Substitutions in a nanobody designed against bis(5'-adenosyl)-triphosphatase

Target, bis(5'-adenosyl)-triphosphatase: MSFRFGQHLIKPSVVFLKTELSFALVNRKPVVPGHVLVCPLRPVERFRDLRPDEVADLFQVTQRVGTVVEKHFHGTSLTFSMQDGPEAGQTVKHVHVHVLPRKAGDFHRNDSIYEKLQKHDKEEEDSPVSWRSEEEMAEEAAALRVYFQ

Starting nanobody, numbered sequentially along the chain: QVQLQESGGGLVQPGGSLRLSCAASGLTSSRYNMGWFRQAPGKEREFVAMIYKLVVDPDYADSVKGRFTISRDNGKNTVYLQMDSLKPEDTAVYYCAAVPAYDYGGVYPENWASWGQGTQVTVSS

Here is the predicted structure of the unmutated complex.
Amino acid sequence: MSFRFGQHLIKPSVVFLKTELSFALVNRKPVVPGHVLVCPLRPVERFRDLRPDEVADLFQVTQRVGTVVEKHFHGTSLTFSMQDGPEAGQTVKHVHVHVLPRKAGDFHRNDSIYEKLQKHDKEEEDSPVSWRSEEEMAEEAAALRVYFQ
Amino acid sequence: QVQLQESGGGLVQPGGSLRLSCAASGLTSSRYNMGWFRQAPGKEREFVAMIYKLVVDPDYADSVKGRFTISRDNGKNTVYLQMDSLKPEDTAVYYCAAVPAYDYGGVYPENWASWGQGTQVTVSS
């Protein structure tokens, strides 16, 4: 089976959790260790267009995923970020929540994470060598799946 | 175990440049976050620069931002620190550090698992 993230087809090998309405995947270009995404299965562009059951499931999955990545990546805090609409920096037209485990001193300035997320979403693909391989992504997804079994 | 070897230190005049290298051996360095720290005589080891994953912008101490550049060779398990516009205040032993990719390094030396032996950089007229 495969999953849709905007116009992208996502291989099951990089998905580590699926519910009836949502899925979670590892990131090809994480800005911190454990930077993952949680998405509704239906490729809805804007948050306001999700059904109430989709909103509820999305955030229940986000909470579970947050707990797991915080533990697995030895974080002590979490950043959750949703960029809804082009002026907020949305580049993939599919609702998604960024989940980022954090710890003291992970960046020189605490606000750097938001700048990195903005640059991450705006930068064009220009060097495949700079991104994680499918094998590396699949290994991380496999390790995370263990927490949900 | 990751083992780290720094090279490229030396004596340079103010305004000059040096390029430090840190070669990682043992397990693959692609599974590690990497950073540079330095220790001047009589001071504690301080953060200089770090690089997470390949494409995420590096982070720098304010004192070196705009003058130093950290980079990574994807094929060689090597991290570099390009040091331009060097000042006498940059005189220190420079240490490479590594931590497994599923963990953070960050600005605190105690968060880093592996360290090189250091390379001396001296900036003097």

All structures and binding effects described here are computed predictions rather than measurements.

1. P58W replaces a CDR2 proline with a large aromatic residue. The starting nanobody has no reliable placement on the target, so the proline's contacts are unknown. The variant's predicted binding is weaker than that of the starting sequence, which remains the parent. The variant cannot be placed either, so no contacts explain the loss.

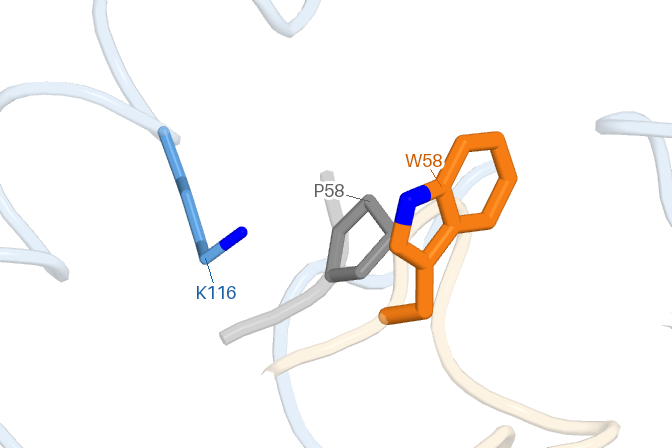
P58W is shown with target K116, with the old side chain in gray, the new one in orange and the target residue in blue. Here and below, any dashes link polar atoms that lie close in one sampled model; the description keeps to bonds found in a majority of the models.

2. N33Y puts an aromatic ring in CDR1, where the asparagine has no assignable contacts. Compared with the parent sequence, its modelled binding is judged worse. The binding mode is still undefined, and the cause is unclear.

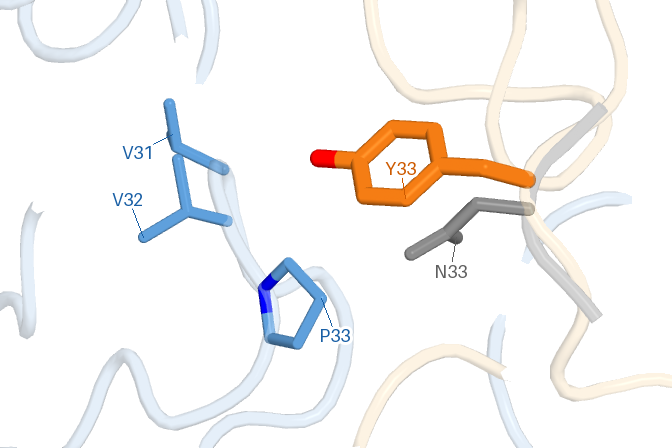
N33Y is shown with target V31, V32 and P33.

3. N33L, P58L, G106A and V107I add aliphatic bulk across all three CDRs, again at positions with unknown partners. Together they are a predicted setback for binding. No dependable complex emerges to show why.

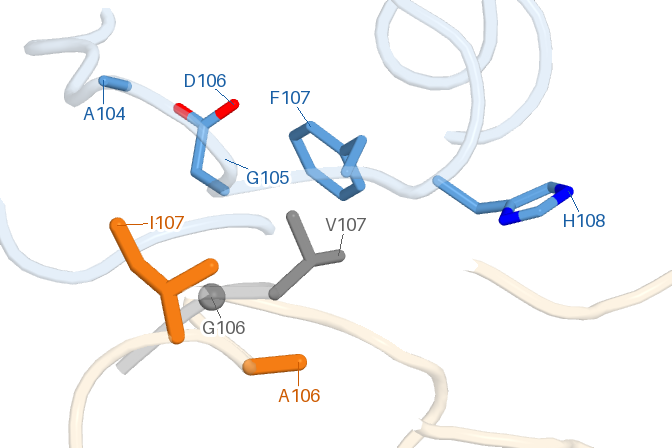
V107I and G106A are shown with target A104 through H108.

4. V56I enlarges a CDR2 residue, while Y102L and Y104S replace two CDR3 tyrosines. Against the still unplaced parent sequence, the predicted advantage goes to the variant by a wide margin, and it becomes the parent. A defined interface appears: binder I56 rests on target S130, W131 and R132, binder L102 meets target H72 and F73, and binder S104 contacts target K103, with a backbone hydrogen bond. Smaller side chains may let CDR3 settle against the target, but no substitution can be credited alone.

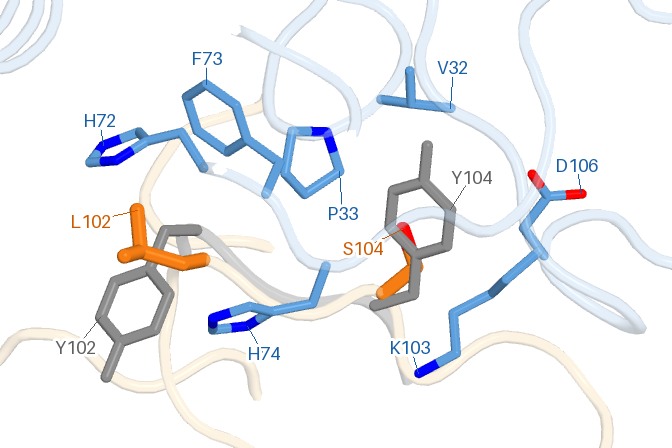
Y104S and Y102L are shown with target residues including H72, F73 and K103.

5. G106E adds an acidic side chain where CDR3 grazes target G105 and D106. Predicted binding is likely far worse than that of the parent sequence, and the defined binding mode disappears. The site may leave little room for a side chain, particularly one repelled by target D106.

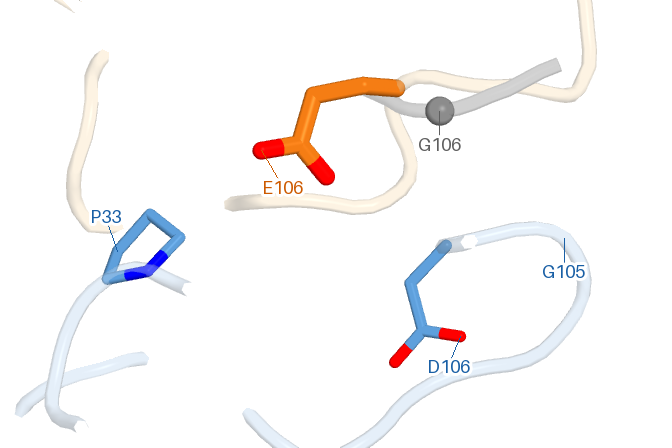
G106E is overlaid on the parent's pose, with target P33, G105 and D106.

6. This design combines K53V, I56V, S104I and N111Q. In the parent, K53 forms a salt bridge with target E136, I56 lies against target S130 through R132, and S104 and N111 hydrogen-bond to target K103 and A104, respectively. The variant's computed binding is far weaker than that of the parent sequence. It has no reliable placement, and the four effects cannot be separated here.

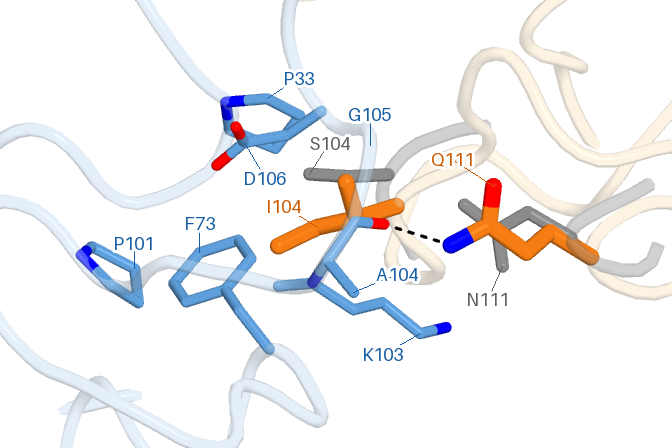
S104I and N111Q are shown with target residues including K103, A104 and G105.

7. K53V alone removes the CDR2 lysine that pairs with target E136. Its predicted binding is judged better than that of the parent sequence, and it is carried forward. V53 makes no persistent target contact, so the contacts do not explain the gain. The salt bridge appears dispensable, and the loss in design 6 probably involves the other substitutions.

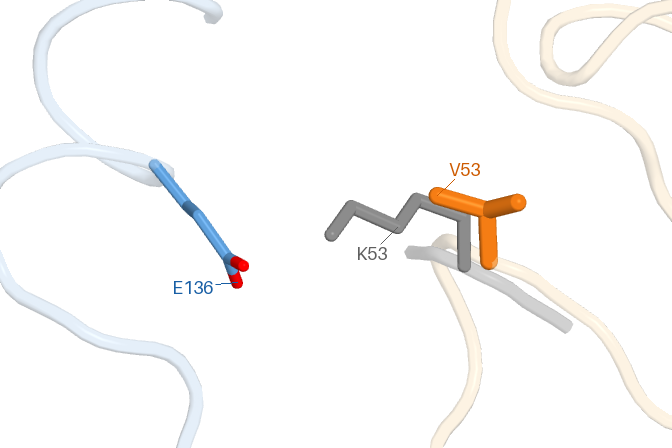
K53V is shown with target E136.

8. D103G removes a CDR3 side chain that lies against target H74 and hydrogen-bonds to it. In this binder, the substitution is a large setback for predicted binding, and the nanobody no longer has a settled position. The aspartate probably anchors the loop at the histidine, and glycine may also make the loop too flexible.

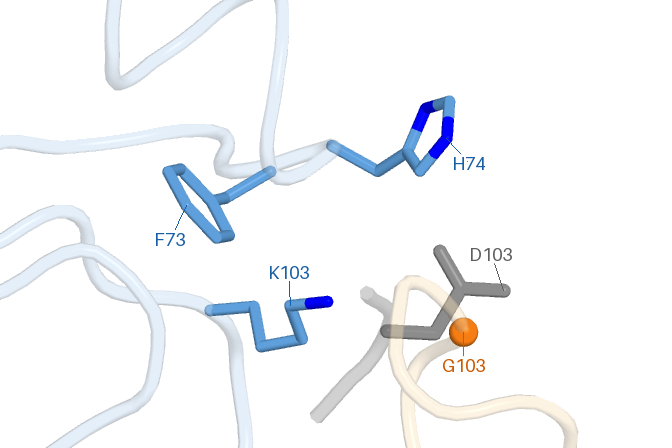
D103G is shown with target F73, H74 and K103.

9. L54I reshapes a CDR2 residue that only brushes target P30, P33, F73, R132 and E140. The predicted advantage lies with the variant, which becomes the parent sequence. I54 packs against target P30 and P33, while binder V55 gives up its contact with P30. Branching closer to the backbone may fit these two proline rings more snugly.

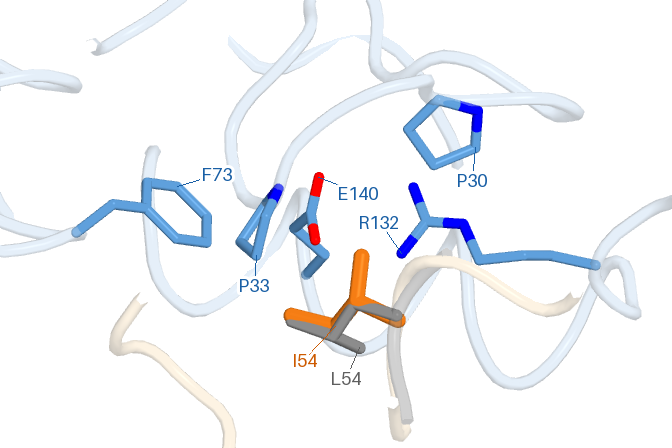
L54I is shown with target P30, P33, F73, R132 and E140.

10. Y32S, I56V and P100G shrink one residue in each CDR. Of these, only I56 consistently touches the target, at S130 and R132. Modelled binding is likely worse than that of the parent sequence. V56 contacts target V129 instead, and binder V55 and V107 lose their packing against target P33 and F107, respectively. Binder Y32 or P100 may help hold the loops in shape, although neither is tested alone.

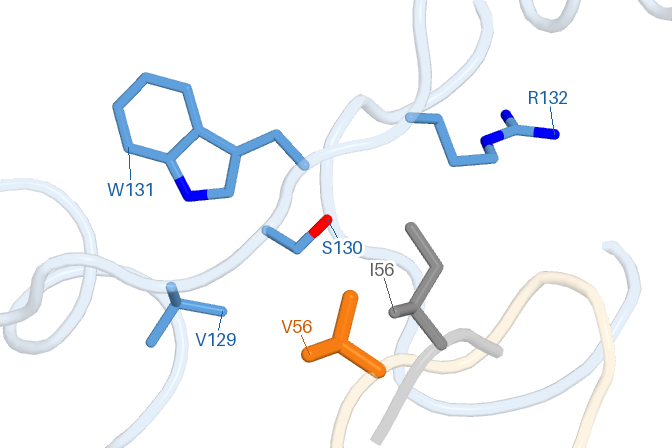
I56V is shown with target V129, S130, W131 and R132.

11. V99L lengthens a residue near the base of CDR3 that has no lasting target contact. The variant is predicted to bind far more weakly than the parent sequence. L99 also stays off the target, but the loop's contacts change: binder D103 loses its packing against target H74, binder S104 reaches target P33, and binder G106 gains a backbone hydrogen bond to target G105. The larger residue probably distorts CDR3 from within.

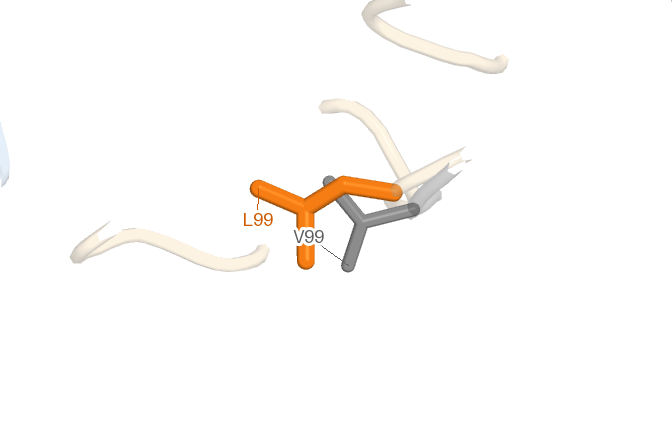
V99L is shown with the parent overlaid on the variant's pose and no target residue near enough to draw.

12. D59T, L102G and S104G alter residues that provide, respectively, a salt bridge to target K116, packing against target H72 and F73, and a backbone hydrogen bond to target K103. Predicted binding is judged far worse than that of the parent sequence, and no well-defined complex remains. Loss of the leucine's hydrophobic surface, a looser CDR3 and the missing charge could each contribute.

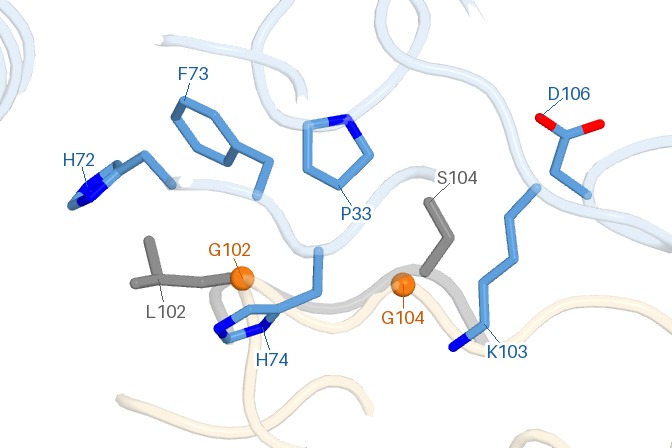
L102G and S104G are overlaid on the parent's pose, with target residues including H72, F73 and K103.

13. I54Y, D57Y and N111L are introduced together. In the parent, I54 sits on target P30 and P33, D57 has no stable partner, and N111 touches target K103 and hydrogen-bonds to the backbone of target A104. The combination is a large predicted setback. The nanobody shifts, bringing its Y54 to target R132, its Y57 to target K116 and K119, and its L111 to target G105. CDR2 gains further contacts, but binder D103 and V107 lose their packing against target H74 and F107. Tyrosine may be too large for the proline patch, and leucine cannot supply a side-chain hydrogen bond.

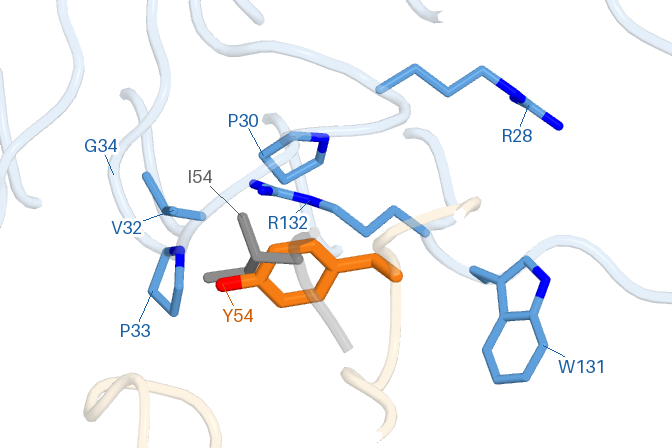
I54Y is shown with the parent overlaid on the variant's pose, among target residues including P30, P33 and R132.

14. This design combines S29F, Y52L, I56V and A101F. In the parent, S29 has no regular contact, Y52 leans on target P33, A101 grazes that proline, and I56 meets target S130 and R132. The computed comparison favors the variant, and all four substitutions enter the parent sequence. The new residues keep their predecessors' contacts. Elsewhere, binder R31 and D103 gain salt bridges to target E139 and K103, respectively, and binder I54 gains packing against target F73. The benefit may come from an adjustment of the loops, but its source is not isolated.

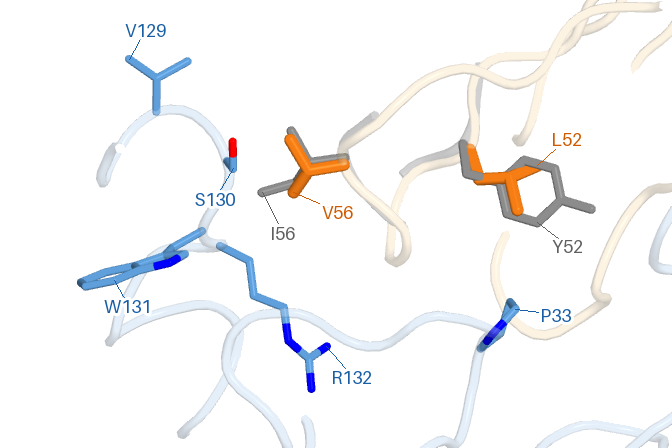
I56V and Y52L are shown with target P33 and V129 through R132.

15. D57N neutralizes a CDR2 residue in marginal contact with target K29 and S130. Predicted binding is likely about equal to that of the parent sequence, which is retained. N57 hydrogen-bonds to target E123, but this bond may do little more than replace one to water.

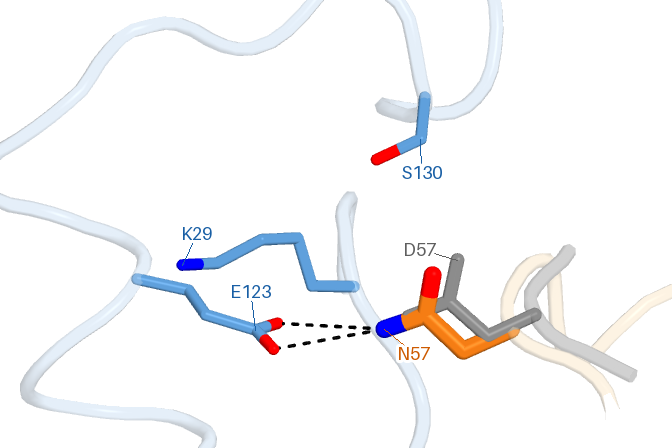
D57N is shown with target K29, E123 and S130.

16. R31D, D57Y, S104G and G106Y span all three CDRs. In the parent, R31 pairs with target E139, D57 skims target K29 and S130, S104 rests on target P33, and G106 lightly touches target G105 and D106. The variant's predicted binding is far weaker than that of the parent sequence, and its placement becomes uncertain. Charge reversal opposite target E139 and crowding at binder position 106 are plausible causes, though neither is tested separately here.

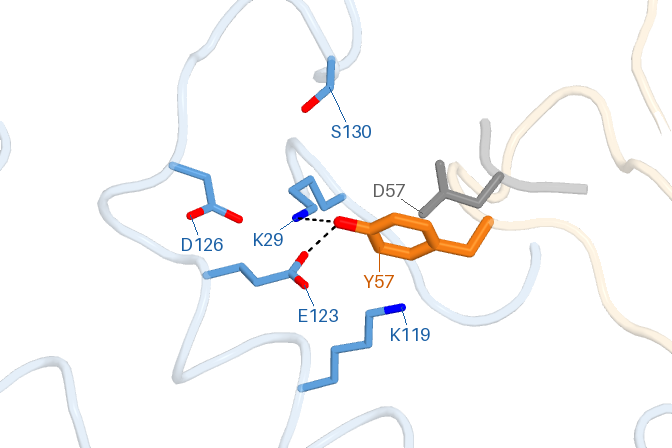
D57Y is shown with target K29, K119, E123, D126 and S130.

The best sequence is design 14, which has a confidently modelled interface and is predicted to bind far better than the starting nanobody. It carries S29F, Y52L, K53V, L54I, A101F, Y102L and Y104S, with position 56 back to its original valine.

Final nanobody: QVQLQESGGGLVQPGGSLRLSCAASGLTFSRYNMGWFRQAPGKEREFVAMILVIVVDPDYADSVKGRFTISRDNGKNTVYLQMDSLKPEDTAVYYCAAVPFLDSGGVYPENWASWGQGTQVTVSS

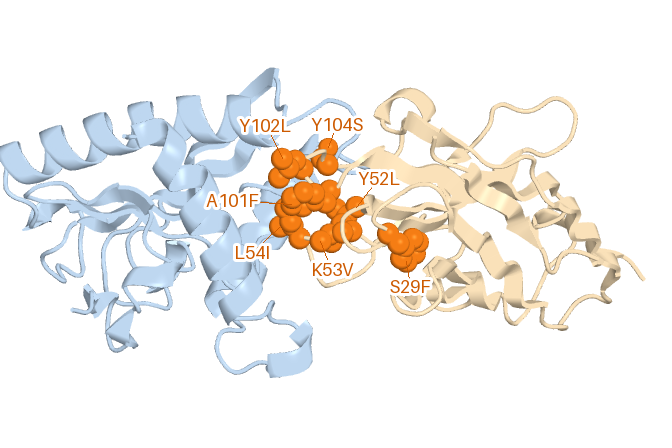
The final complex is shown with the target in pale blue, the nanobody in pale orange and side chains that differ from the start as orange spheres.

Against this target, the predictions favor compact aliphatic side chains in CDR2. Binder L52, I54 and V55 together cover the nonpolar target stretch from P30 to P33, and isoleucine is preferred over leucine at position 54. Binder position 56 meets target S130 and R132 as either valine or isoleucine. At binder position 53, valine does better than a salt-bridging lysine.

In CDR3, the favored arrangement places leucine at 102 against target H72 and F73, and aspartate at 103 against target H74 and K103. It keeps small residues nearby, with serine at 104 and glycine at 106. Binder V107 and Y108, with framework F47, cover parts of the target loop from A104 to H108, while binder V107 and N111 hydrogen-bond to its backbone. In CDR1, R31 supplies a positive charge opposite target E139. Several of these preferences rest only on modelled contacts or combined substitutions.

The predictions argue most directly against stripping the side chain from binder D103, placing glutamate at binder position 106, and enlarging binder V99 to leucine, even though that residue makes no steady target contact. Combined designs also caution against extra glycines in CDR3 and tyrosines at binder positions 54 and 57. New contacts do not appear to compensate for disturbing the fit of CDR3 around target H74.